User: The target is a DUF1840 domain-containing protein from Vibrio.

Target sequence: MLVKFSCKSYSNIIMFHDIASHMLKMMGQSTNIPGVIEAEDVPSALEHLQQSLKHESDLPEIESFEDDEDVMGNAVSLKNRALPLIELLSAASRDKCDVMWDKE

Starting minibinder: SRERAYLLLEMESGEPLILFLEAPADDESGFREVREALRSIVRKHKITRAHVLAAADAESLADVVRDVLKSSGVPFPFQYIPLN

Computed backbone of the complex, before any changes:
Amino acid sequence: MLVKFSCKSYSNIIMFHDIASHMLKMMGQSTNIPGVIEAEDVPSALEHLQQSLKHESDLPEIESFEDDEDVMGNAVSLKNRALPLIELLSAASRDKCDVMWDKE
Amino acid sequence: SRERAYLLLEMESGEPLILFLEAPADDESGFREVREALRSIVRKHKITRAHVLAAADAESLADVVRDVLKSSGVPFPFQYIPLN
Repeated sequence: MLVKFSCKSYSNIIMFHDIASHMLKMMGQSTNIPGVIEAEDVPSALEHLQQSLKHESDLPEIESFEDDEDVMGNAVSLKNRALPLIELLSAASRDKCDVMWDKE
Repeated sequence: SRERAYLLLEMESGEPLILFLEAPADDESGFREVREALRSIVRKHKITRAHVLAAADAESLADVVRDVLKSSGVPFPFQYIPLN
């Protein structure tokens, strides 16, 4: 199942349901679909998402003992997992619009 | 490990659509799900062009995406772009 995130000021973002549920948890939101974040609550949802991503990328991994500096790719991958959603929330926060999600 | 990619698509209306794709590495069923989801999106939203495929350590996923776009007749003039 695919989930769509939308607001008036950014492109719609589509992702798999399990990924969307994880993102919603990191935003401090209910994982019920459909849902909405009212405009006044968008800045705190963005902050919660960014804090959750920072915490998750700081977690030690067994494979952090790698000899190669390429281990940095995993941290980048976690950040990249949420990048478009961060941009959507940032645009909605700036333009004071609601953020919605629903089944695609 | 998981492969991840963002895909910036253009609908027939000219409006952009962002698709986030993820699959476990070397997971045939995960790649099959990505293939079917992308085909569904292309058809449902009448995708006319793909502008960007941005991925990190996602060569297999990128190949799946390129294969689906090619077989669906969706032009993809831009190259794979590594995410920062």

All structures and effects on binding here are computed predictions, not measurements.

Is Y6Q/A37R something I'd regret ordering, binding-wise?

Advisor: Probably; predicted binding gets much worse. Binder Y6 lies against target N80 and P84 and hydrogen-bonds to the backbone of N80 and R81, while binder A37 meets target L2 and F16. The variant cannot be placed reliably, so its contacts are unknown. Losing the ring or crowding a nonpolar patch with arginine could each be responsible.

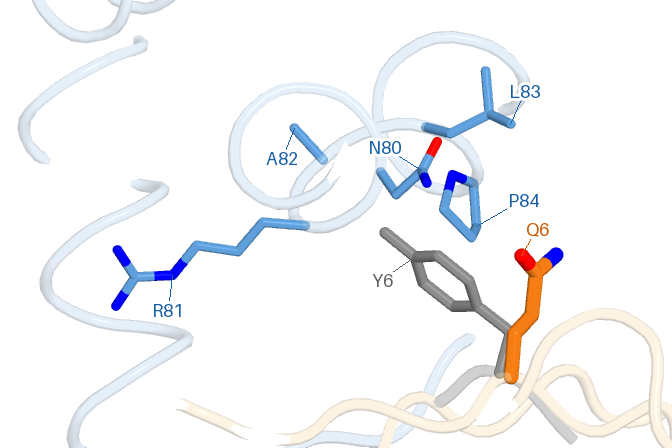
Y6Q overlaid on the earlier pose near target N80, R81 and P84, with the old side chain gray, the new one orange and target residues blue. Each close-up shows one of several predicted models, with close polar atoms joined by dashes; the text follows the consensus of the predictions, so the two can differ.

User: How would binding shift if the binder took on L17F/E22I?

Advisor: It is predicted to weaken sharply. On the binder's second strand, L17 touches target N12 and I14, and E22 touches target I19 and forms a salt bridge with R81. No dependable pose emerges. Isoleucine cannot keep that bridge and phenylalanine may be too bulky, but their effects can't be separated.

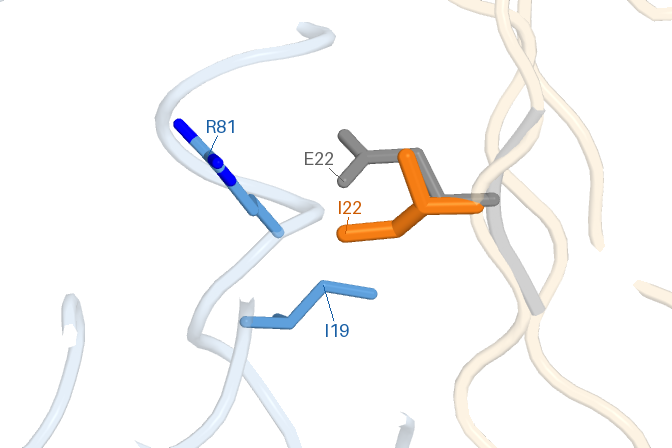
E22I overlaid on the earlier pose, with target I19 and R81.

User: Where does I18Y/L83T stand relative to the best design so far?

Advisor: Behind it, in the predictions. Binder Y18 keeps isoleucine's contacts, including backbone pairing with target N12 and I14, and adds a hydrogen bond to target Y10. However, binder loop residue 83 loses target N80, the pose moves, and binder E22's bridge to target R81 breaks. Either mutation could be the cause.

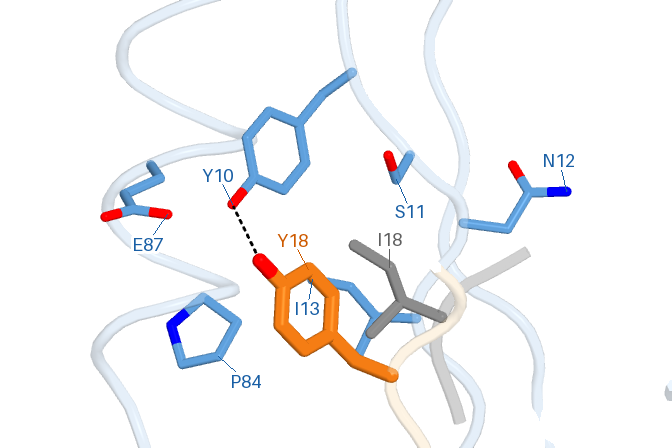
I18Y with target Y10, S11, I13 and P84.

User: Would D27S be preferred for engaging the target?

Advisor: Yes, it is predicted to bind better and becomes the best design so far. Neither aspartate nor serine in this binder loop makes a lasting target contact. The pose changes, but the contacts don't explain the gain.

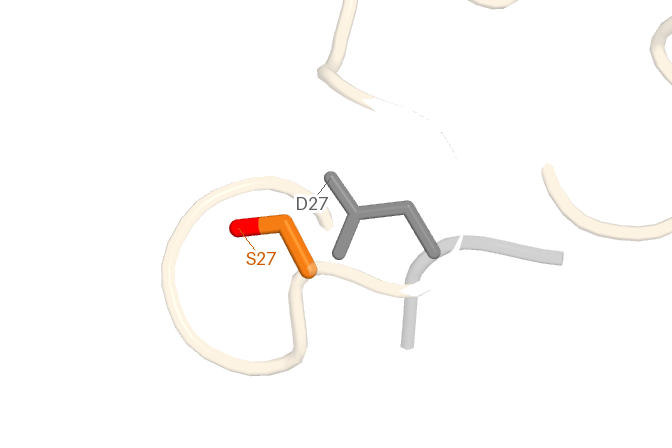
D27S, with no target residue close enough to draw.

User: Does A37V/A54V weaken or strengthen the association?

Advisor: It weakens the modelled association greatly. V37, on the binder's first helix, still meets target L2 and F16, but the pose moves, separating binder F20 from target M15 and binder I41 from target I14. Valine may push the helix away, though position 54, off the interface on the third strand, could also disturb the binder's fold.

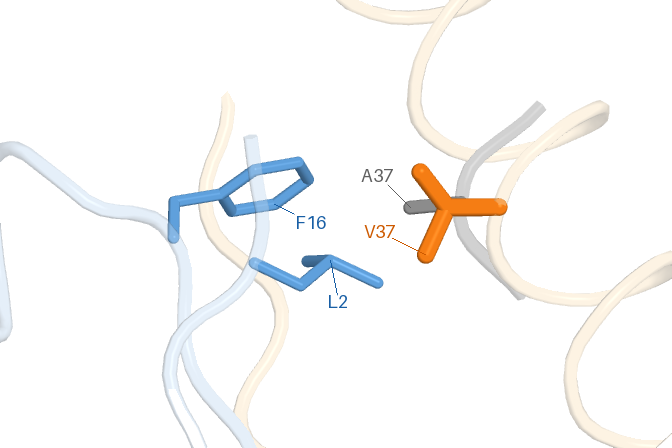
A37V with target L2 and F16.

User: I need a binder at least as good as the best design so far. Does A37K/I41Q clear that bar?

Advisor: No, it is predicted to fall far short. Binder A37 and I41 together cover target L2, I14 and F16, with I41 also reaching E104. The variant has no trustworthy pose. Plausibly, polar side chains make a poor cover for this hydrophobic patch.

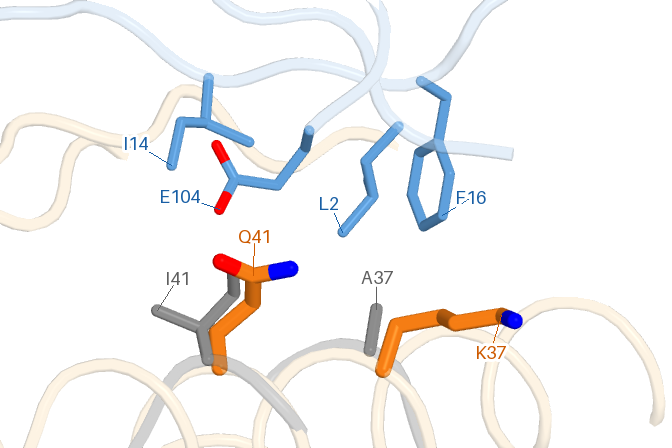
A37K/I41Q overlaid on the earlier pose, with target L2, I14, F16 and E104.

User: Would I regret ordering R2I/E33R?

Advisor: No, predicted binding improves, and both mutations carry forward. Binder R33 keeps glutamate's contact with target F16 and adds a salt bridge to target D18 as the pose adjusts. Binder R2 only grazed D18, and I2 has no stable contact here. The new charge pair is a likely explanation, although this trial doesn't isolate it.

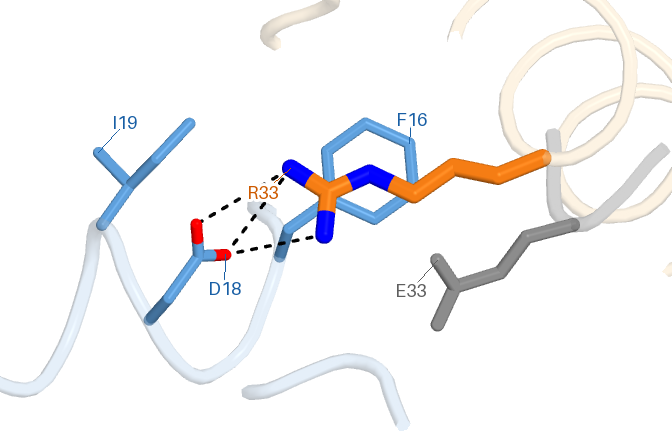
E33R with target F16, D18 and I19.

User: How would binding shift with F20M/A37I?

Advisor: It is expected to weaken greatly. Binder M20 keeps phenylalanine's contacts with target I14, M15 and R81, trading I19 for I13 and P84. Binder I37 still touches target L2 and F16, but the pose moves: binder L21 and R33 leave F16, and the bridge to target D18 breaks. Bulk at 37 may be responsible, though this pair alone can't establish that.

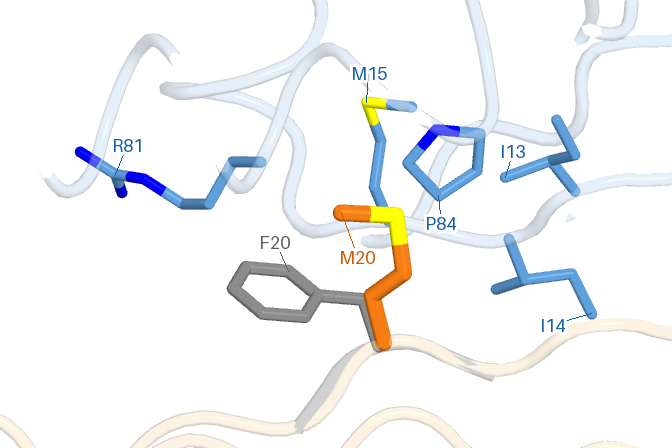
F20M with target I13, M15, R81 and P84, the old binder overlaid on the new pose.

User: Where does R4Y/Y6I stand against the best design so far?

Advisor: Ahead in predicted binding, so both mutations are kept. On the binder's first strand, R4 sat beside the similarly charged target R81, whereas Y4 rests against target N80 and R81, presumably relieving repulsion. In the shifted pose, binder I6 keeps target P84 but gives up tyrosine's contact with L78 and hydrogen bond to the R81 backbone. The credit belongs to the pair.

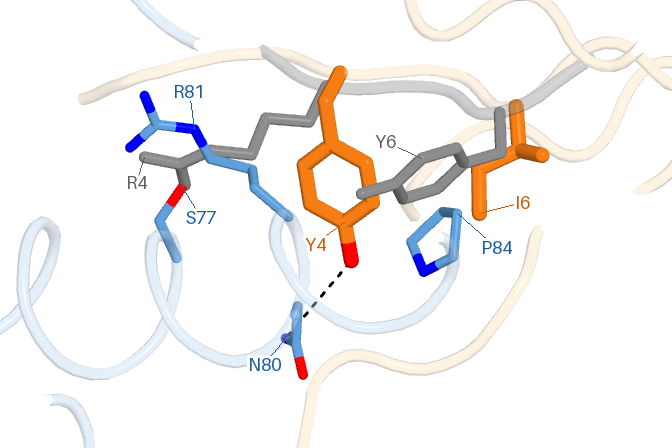
R4Y/Y6I with target N80, R81 and P84, the old binder overlaid on the new pose.

User: Would I18Q/R33W be preferred over that design?

Advisor: No, it is predicted to bind much worse. Binder Q18 keeps the backbone pairing and hydrogen-bonds to target Y10 and S11, where isoleucine made packing contacts. Binder W33 loses both target F16 and the D18 bridge. That loss, the cost of burying a polar amide, or both may outweigh the new bonds.

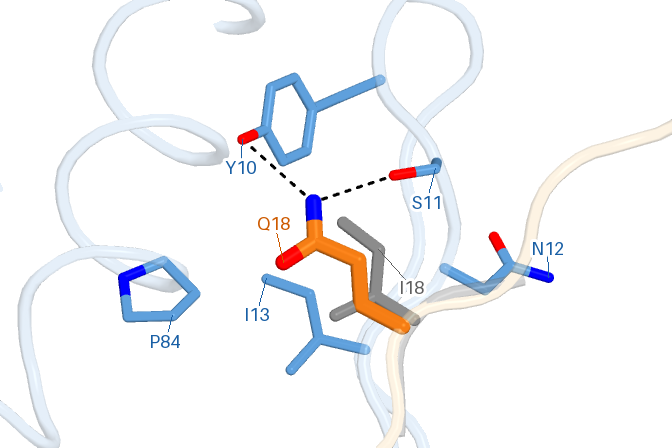
I18Q with target Y10, S11, N12 and I13.

User: Does Y4L/R33E weaken or strengthen the association?

Advisor: It weakens it severely in the predictions. Binder L4 retains target R81 but loses N80. Binder E33 still touches target F16, but replaces the bridge to D18 with a potentially repulsive negative charge. Binder F20 gains target I13 and P84, apparently without making up the difference.

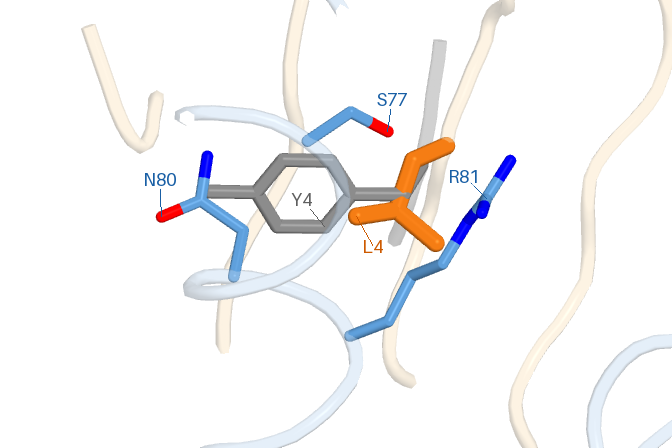
Y4L with target S77, N80 and R81.

User: Is Y4F/F20I at least as good as the best design so far?

Advisor: Yes, predicted binding roughly matches, though the mutations aren't adopted. Binder F4 keeps target N80 and R81 and adds S77, suggesting that tyrosine's hydroxyl is dispensable. Binder I20 keeps target M15 and the backbone bond to I14, exchanging R81 for I13 and P84.

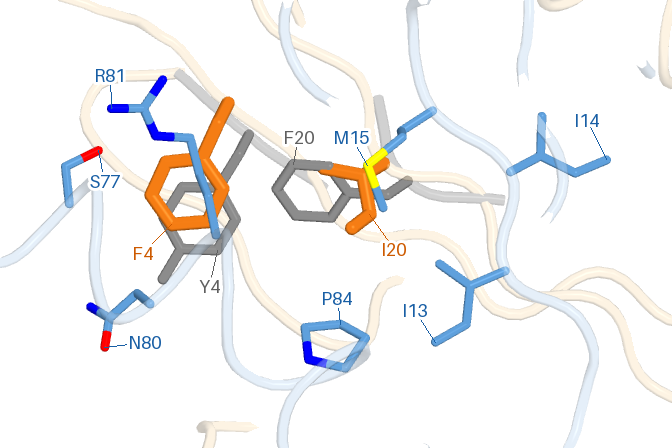
Y4F/F20I with target I13, M15, S77, N80, R81 and P84.

User: Is I6V/K44A an order I'd regret?

Advisor: Probably; computed binding gets worse. Binder V6 touches target P84 as isoleucine did, but A44 loses lysine's salt bridge to target E104 and its hydrogen bond to that residue's backbone. Releasing the end of the target chain seems the likelier cause, although the smaller valine may contribute.

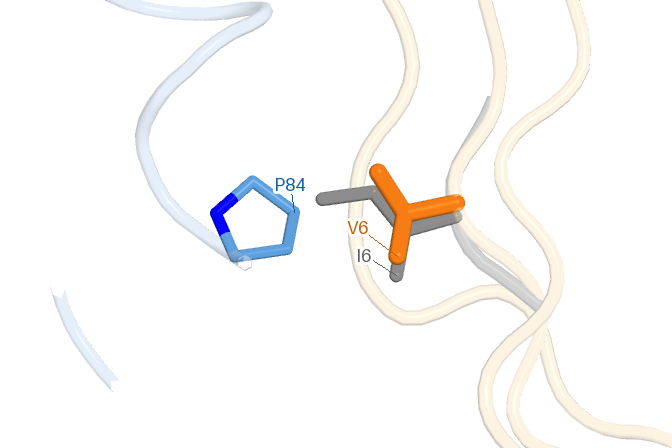
I6V with target P84.

User: How would binding shift with F20V?

Advisor: It is predicted to stay about level, and F20 remains. Binder V20 loses target M15 and R81 but preserves the backbone bond to I14, while binder I18 gains target P84. The backbone pairing may matter more here than the ring.

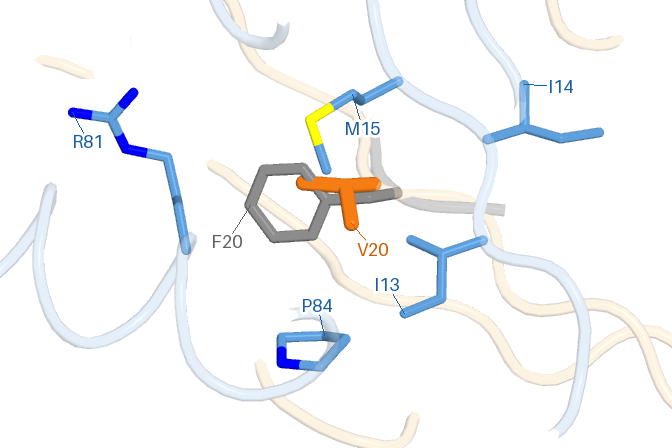
F20V with target I14, M15, R81 and P84.

User: Where does M11S stand relative to the best design so far?

Advisor: Behind it in predicted binding. Neither side chain at this first-strand position steadily touches the target, yet binder P16 and L17 lose target S11 and N12, respectively. Methionine may support the neighboring strand from within the binder.

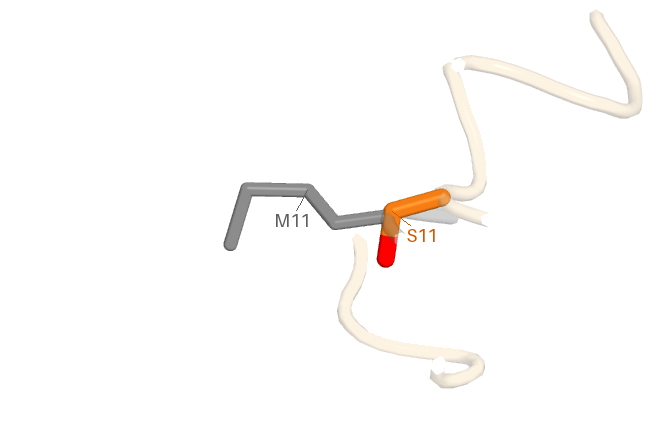
M11S, with no target residue close enough to draw.

User: Would I41V be preferred for engaging the target?

Advisor: No; neither is predicted to bind better, so I41 stays. Binder I41 contacts target L2, I14 and E104, while the shorter valine only brushes L2. The contacts don't explain why this costs so little.

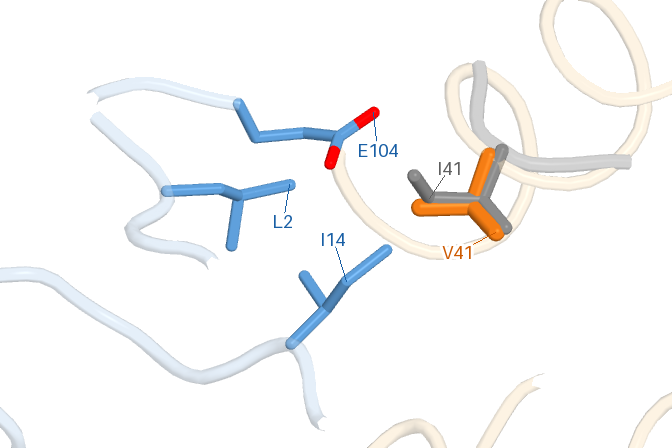
I41V with target L2, I14 and E104.

User: Does F20M alone weaken or strengthen the association?

Advisor: Neither, according to the prediction, and F20 is retained. Binder M20 preserves the contacts with target I14, M15 and R81 and adds I13 and P84, as suits a flexible nonpolar chain. This points toward A37I as the problem in F20M/A37I, although the surrounding design has since changed.

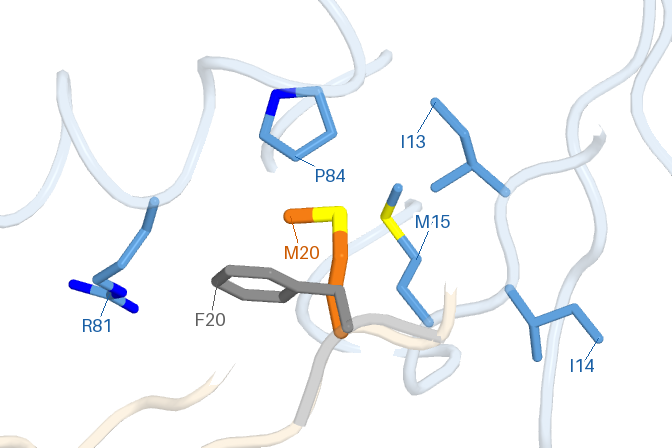
F20M with target I13, M15, R81 and P84.

User: I need to at least match the best design so far. Does I2M/A37I clear that bar?

Advisor: No, its predicted binding falls far short. Binder I2 by now rests against target R81, whereas M2 merely skims target N74. Binder I37 keeps target L2 and F16, and binder E22 gains F16, but binder L21 and V34 lose it and R33's bridge to target D18 breaks. This again suggests that a larger residue at 37 displaces its neighbors.

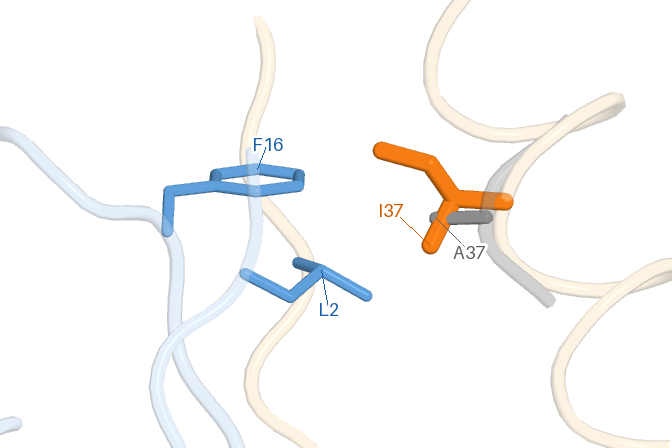
A37I with target L2 and F16.

User: Which design is best overall, and what does this target want from a binder?

Advisor: The best carries R2I/R4Y/Y6I/D27S/E33R. It is predicted to bind far better than the start, with a confidently modelled interface.

Final sequence: SIEYAILLLEMESGEPLILFLEAPADSESGFRRVREALRSIVRKHKITRAHVLAAADAESLADVVRDVLKSSGVPFPFQYIPLN

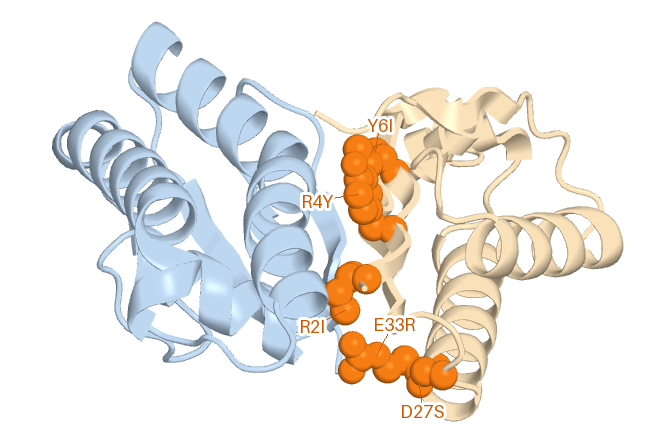
The final complex, with the target pale blue, the binder pale orange and side chains that differ from the start as orange spheres.

The predictions favor a binder strand that pairs, through the backbone of positions 18 and 20, with target N12 and I14. Isoleucine suits 18, where variants with tyrosine or glutamine fare worse despite added hydrogen bonds. Position 20 accepts several nonpolar side chains. On the adjacent strand, they favor an uncharged aromatic at 4 against target N80 and R81, together with isoleucine at 6 against target P84.

On the binder's helix, they favor alanine at 37 and isoleucine or valine at 41, facing the hydrophobic patch of target L2, I14 and F16. Complementary charges surround these contacts: binder E22 with target R81, binder R33 with target D18, and binder K44 with target E104.

Above all, the predictions argue against enlarging position 37: every such variant does far worse, although each also carries a second mutation. With the same caveat, they discourage breaking those salt bridges. Positions without steady target contacts matter too, with methionine favored over serine at binder position 11 and serine over aspartate at 27.